Side-chain changes in a minibinder against MraZ

A phenylalanine on one helix of MraZ, a transcriptional regulator from Actinomycetes, lay at the centre of the site addressed by this three-helix, 65-residue minibinder. All structures and effects on binding described here were computed, and none was measured.

Target sequence: MFLGTYNPKLDDKGRLTLPAKFREELAGGLMVTKGQDHSLAVYPREEFAARARKAAAISRSNPEARAFIRNLAASADEQRPDGHGRITISPGHREYAGLSKECVVIGSVDFLEIWDAEAWKQYQETTEDAFSAGQDVALDGLL

Starting binder sequence: SRLERPMTRAERVMLAFQIIGRLDEAREGPLTEEEAAEIIRAVYTFPTKEEQLRRFAEVLARRRQ

Backbone model:
């Protein structure tokens, strides 16, 4: 279970130090994927694999489901944190998420998210405006 | 609104992946193949998060009946 907000820095080699409290859950391996709102999503490897296998089994006879699995797999980058708890964010993922030196890591219960710090600040400001207007009520029931 | 902007293919795929995982483990029981196919079809049919979530909500509503 992943909770909390952390502000790690991306180094000049594209490495990001994971919060210490998440390292045990991710020590067996993890998957970095493209997330919502131009963020990155990080899952424990086994959790990602189990969910992917369920989706594949449910959808095995359907060409769209096979394409879905291919696209999911193509988005994912499997890693294992190094001895200092760092992972390397690929150039493609850094471009997708617009990552600069300042990042935000957010626990989202089943996974964690990686955001550019400025993009996260702007997202929070926009989300507060939308929440104040009541525009996102339907989403809360699913997410 | 963020909900009405067109999503990238990667975003749509990841949203469907997240929803399938959550619904499959919900108290209503595992998704059927038909339900999962509806969710995956929404990935390729609807370009915005709002449209996709509306379709996912329809699947959930039927499961609760």

The central residue, target F68, was covered by binder V13, A16 and I20 from helix 1 and I40 and Y44 from helix 2. Binder helix 1 also met the target's strands, and helix 3 reached target L142. Every change below refers to the binder. Each mutant was built on, and compared with, the working design, meaning the best one up to that point.

(1) E11L weakened predicted binding. In helix 1, binder E11 had rested against target Q36, formed a backbone hydrogen bond with it, and hydrogen-bonded to the backbone of target D37 and H38. The mutant could not be placed reliably on the target, perhaps because a leucine side chain cannot accept hydrogen bonds. Glutamate was retained.

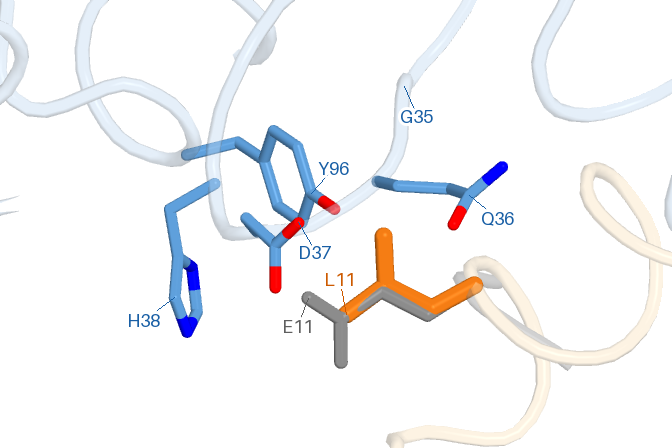
Binder change E11L near target Q36, D37 and H38, with the old side chain in gray, the new one in orange and target residues in blue. Only one of the repeated predictions is pictured each time, with dashes for its possible hydrogen bonds; the text counts only contacts that most of the models share.

(2) A57Q was predicted to be neutral. The longer side chain in helix 3 turned a marginal contact with target L142 into a fuller one, while binder I20 lost its contact with target F68. The gain and loss may have cancelled, and the change was not adopted.

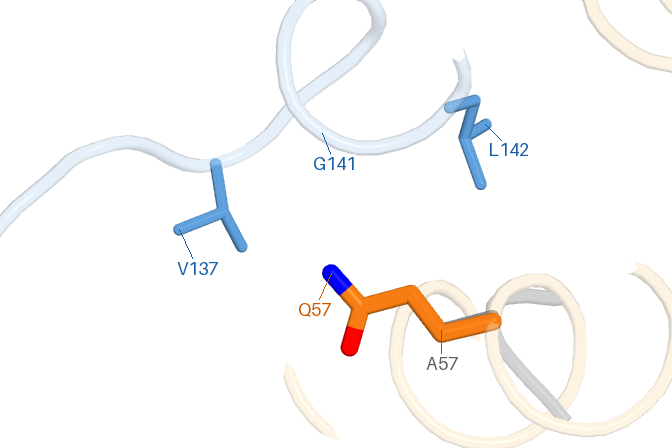
Binder change A57Q near target V137, G141 and L142.

(3) M14H gave stronger predicted binding. Methionine in helix 1 had lain against target T33, whereas histidine contacted target G35, A41, Y43 and F111 and hydrogen-bonded to Q36 and Y43. Binder Q18 gave up its own hydrogen bond to target Y43. A flat ring with polar nitrogens appeared to suit this partly aromatic, partly polar surface, and H14 entered the working design.

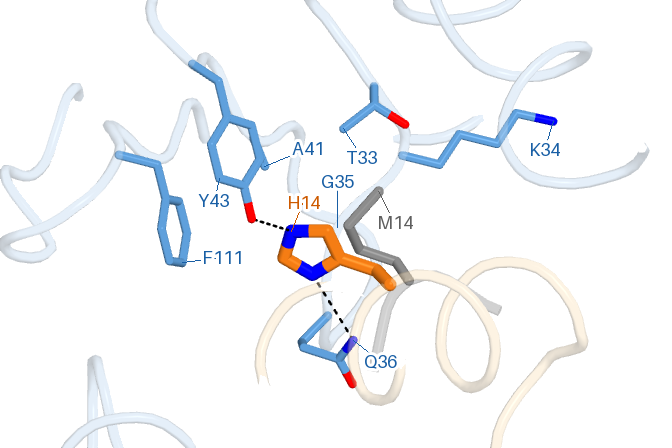
Binder change M14H among target T33, G35, Q36, A41, Y43 and F111.

(4) R2M left predicted binding essentially unchanged. In the N-terminal loop, arginine had formed a salt bridge with target D37 and leaned on target Y123, whereas methionine found no lasting partner. These contacts therefore seemed dispensable, although with no gain the working design kept R2.

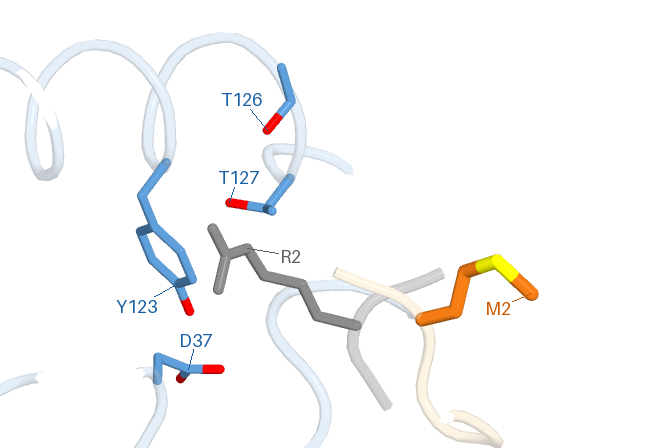
Binder change R2M near target D37, Y123 and T127.

(5) E11K was predicted to be deleterious. Binder E11 lay near the like charge of target D37, so a positive residue might have seemed attractive, yet no credible complex was obtained. Lysine cannot accept hydrogen bonds from the backbone of target D37 and H38, which probably mattered more than charge pairing. The change was discarded.

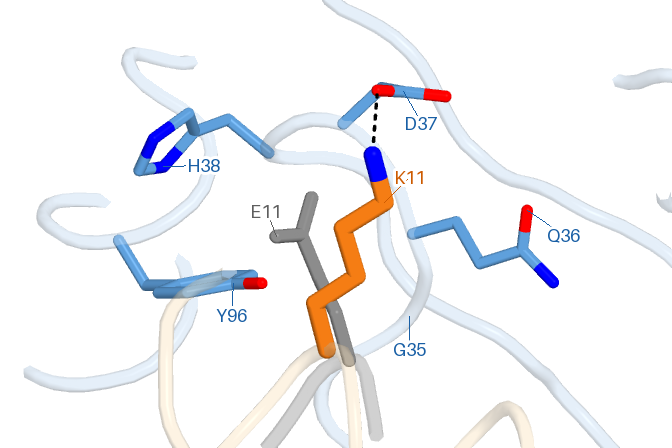
Binder change E11K near target Q36, D37 and H38.

(6) With E11Q, predicted binding was weaker. Glutamine keeps the shape of glutamate and can accept hydrogen bonds, but the binder's placement again became uncertain. Taken together, the three replacements suggested that the backbone around target D37 and H38 favored a charged carboxylate, and E11 stayed.

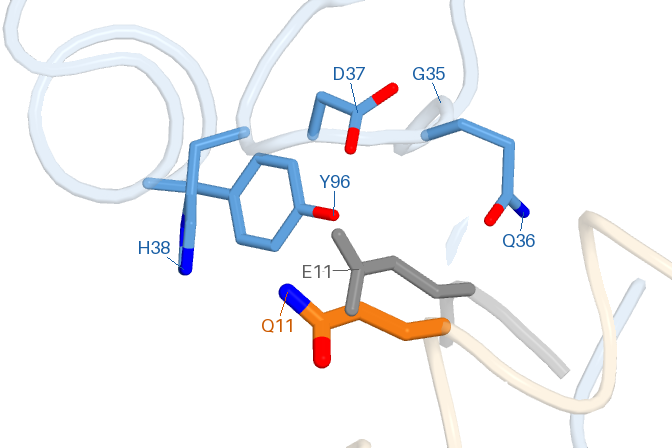
Binder change E11Q near target Q36, D37 and H38.

(7) I40D/R64E was predicted to be strongly deleterious. Binder I40 had sat against target E64, A65 and F68, while binder R64 in helix 3 had no regular partner. The mutant yielded no dependable binding mode and was dropped. Burying aspartate against an aromatic ring and beside a glutamate was a plausible cause, but the two changes were not separated.

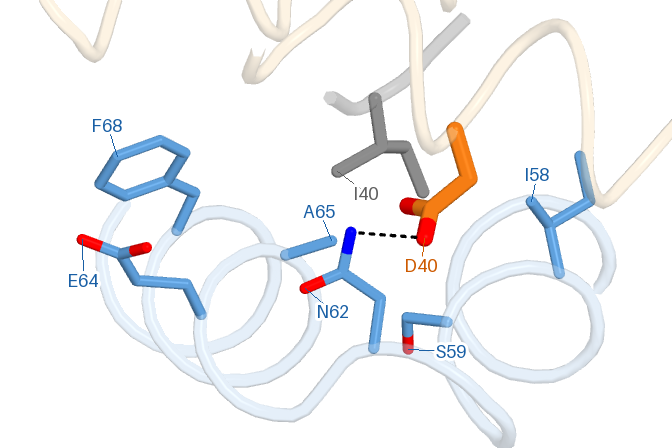
Binder change I40D near target E64, A65 and F68.

(8) E25R/E50L strengthened predicted binding. Binder E25 in helix 1 had been close to the like-charged target E47, and arginine replaced that repulsion with a salt bridge. Position 50 in helix 3 made no persistent target contact as either residue. The charge reversal offered the readier explanation, although neither change was tested alone. Both were carried forward.

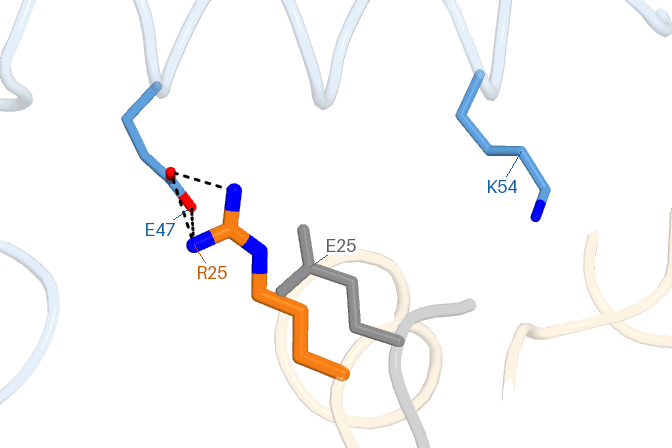
Binder change E25R near target E47 and K54.

(9) L15Y/L23R made predicted binding much weaker. In helix 1, binder L15 had rested on target Q36, which tyrosine only grazed. Position 23 went from brushing target L142 to lying against target E47. Binder H14 lost its hydrogen bond to target Q36, and binder D24 its salt bridge to target K54. Binder F17 gained contact with target F68, and binder I19 moved from target L142 to L143. This pattern suggested a shifted helix, for which neither change could be singled out, and both leucines were retained.

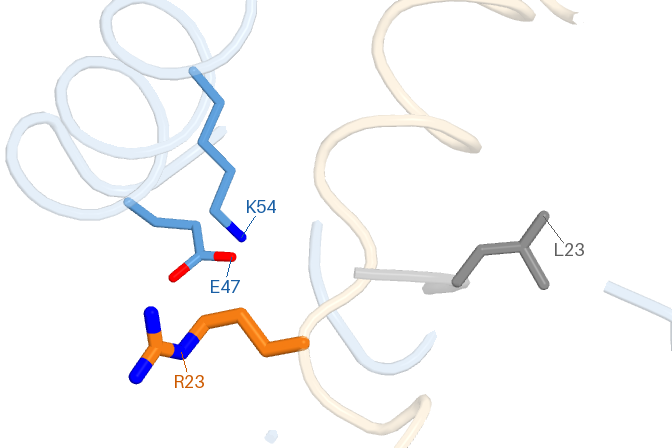
Binder change L23R near target E47 and K54, with the old binder superposed on the new pose.

(10) L23A lowered the predicted strength of binding and was not kept. Only a faint contact with target L142 disappeared, and binder R2 gained one with target T127, so the contacts explained little. Leucine may have supported the binder's own helix packing, a role that neither alanine nor arginine would fill well.

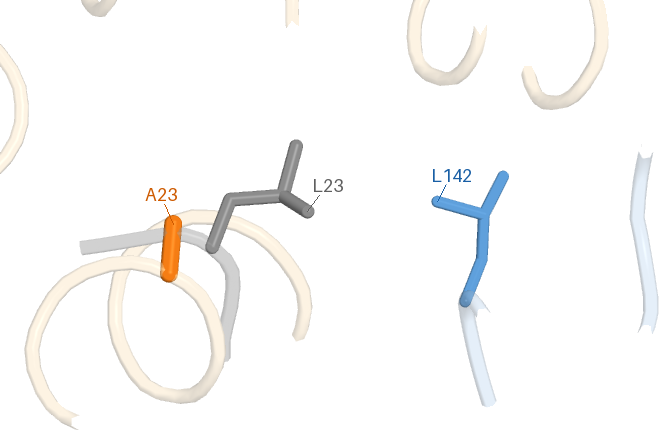
Binder change L23A near target L142.

(11) For S1E/R2Q, predicted binding was far weaker. Binder position 1 remained free of the target. Glutamine at position 2 lost the salt bridge, only skimming target D37, Y123 and T127, and binder V13 parted from target N71. Since R2M had been tolerated, losing arginine's contacts was an insufficient explanation. Added negative charge near an acidic part of the target may have contributed. Neither change was adopted.

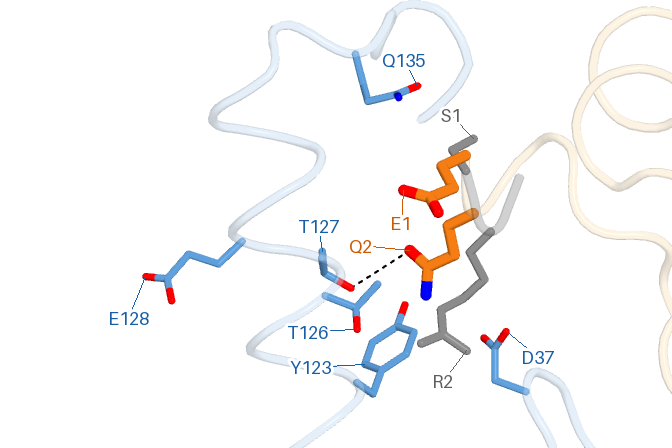
Binder changes S1E and R2Q near target D37, Y123, T127 and E128.

(12) R2L/E28D was predicted to be deleterious. Leucine exchanged arginine's contacts with target D37 and Y123 for one with target T127, and binder I20 gained contact with target K54. Binder position 28, in the loop after helix 1, stayed clear of the target. The contacts did not reveal which change was responsible, and the pair was set aside.

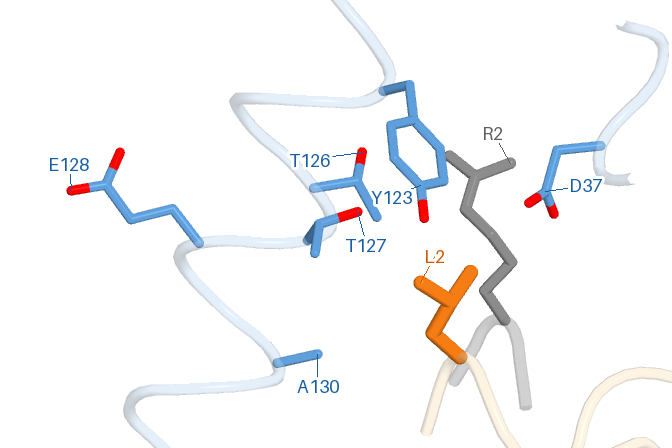
Binder change R2L near target D37, Y123 and T127.

(13) Weaker binding was predicted for H14Q. Glutamine hydrogen-bonded to target T33 and touched K34 and G35, but gave up the ring's interactions with target Q36, A41, Y43 and F111. Binder E11 also lost its bond to the backbone of target D37. New salt bridges, from binder R25 to target D110 and binder K49 to target D37, did not compensate. Polarity without a ring seemed insufficient, and H14 remained.

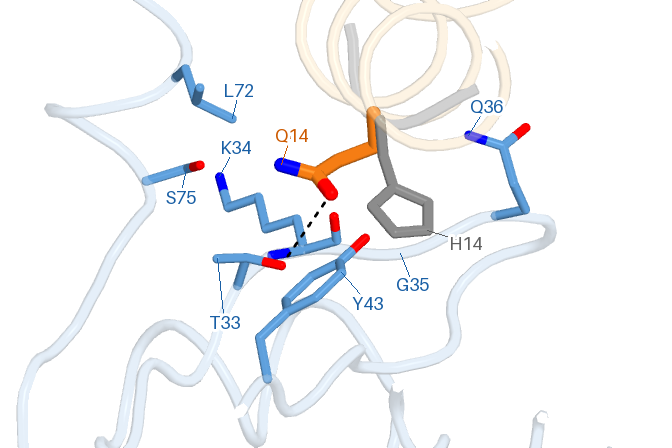
Binder change H14Q near target T33, K34, G35, Q36 and Y43.

(14) A36V was predicted to be beneficial. Alanine in helix 2 had reached only target I58, while valine also met target K54. Nearby, binder I20 gained contact with target K54 and binder I40 with target A55, although binder V13 lost target N71. The two extra methyl groups probably filled space along this target helix, and V36 joined the working design.

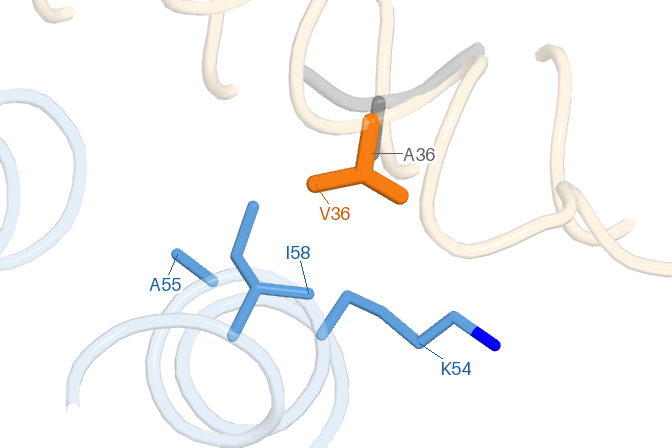
Binder change A36V near target K54, A55 and I58.

(15) F56Y produced stronger predicted binding and was kept. Phenylalanine in helix 3 had scarcely reached target L142, whereas tyrosine settled against it, as did binder L60. Binder L15 lost contact with target Q36. No hydrogen bond from the new hydroxyl to the target was seen, so closer packing around target L142 was the likelier reason.

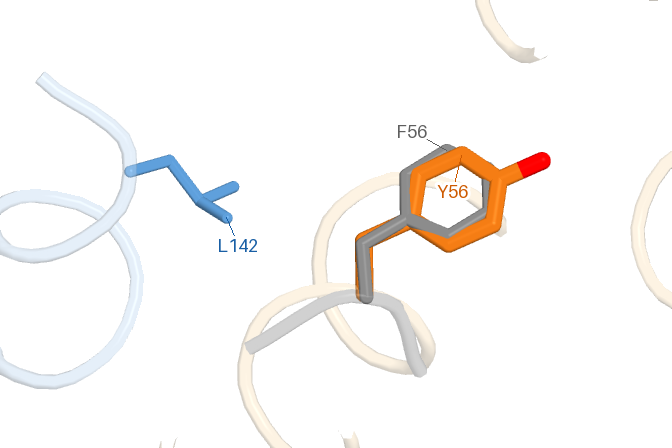
Binder change F56Y near target L142.

(16) Q18R was predicted to be neutral. Arginine in helix 1 preserved the contact with target F111 and added a salt bridge to target D140. Binder R22 exchanged its hydrogen bond to the backbone of target L142 for a salt bridge with target D110, and binder L53 gained contact with target L139. The new ion pairs may only have repaid the cost of desolvation and the lost bond. Q18 was retained.

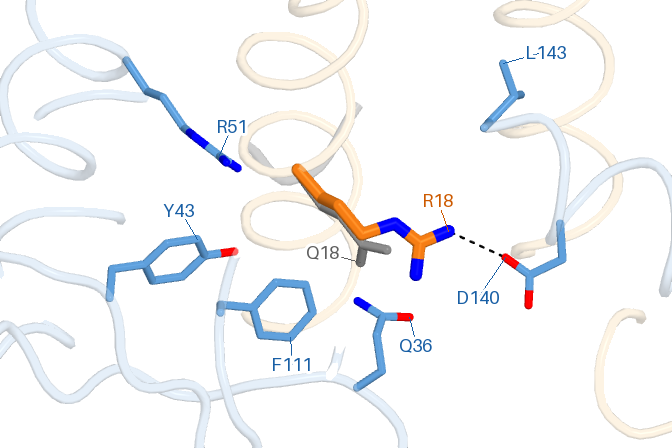
Binder change Q18R near target Y43, F111 and D140.

The best design overall was mutant 15, which carried M14H/E25R/A36V/E50L/F56Y. Its predicted binding was much stronger than that of the starting design, and its interface was modelled with confidence.

Final binder sequence: SRLERPMTRAERVHLAFQIIGRLDRAREGPLTEEEVAEIIRAVYTFPTKLEQLRRYAEVLARRRQ

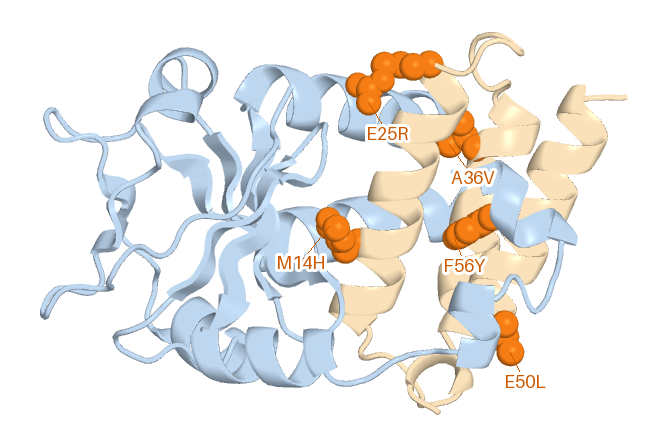
The final complex, with the target in pale blue, the binder in pale orange and side chains that differ from the start as orange spheres.

The predictions favored a hydrophobic centre with specific polar contacts around it. Binder V13, A16, F17, I20, I40, V43 and Y44 covered target F68, with F17 also reaching target Y43, F48 and L72. The clearest preferences were glutamate at binder position 11 for the backbone of target D37 and H38, and histidine at 14 for target Q36, Y43 and F111. Valine at 36 suited target K54 and I58, and tyrosine at 56 suited target L142. Arginine at 25, facing target E47, was also favored, though tested only alongside E50L.

The predictions argued against replacing binder E11, even with glutamine, and against removing the ring of H14 or shortening L23. On the less direct evidence of paired changes, they also disfavored an acid at position 40, tyrosine at 15 combined with arginine at 23, and a more negative N-terminus. Extra contacts at binder positions 18 and 57 brought no predicted benefit.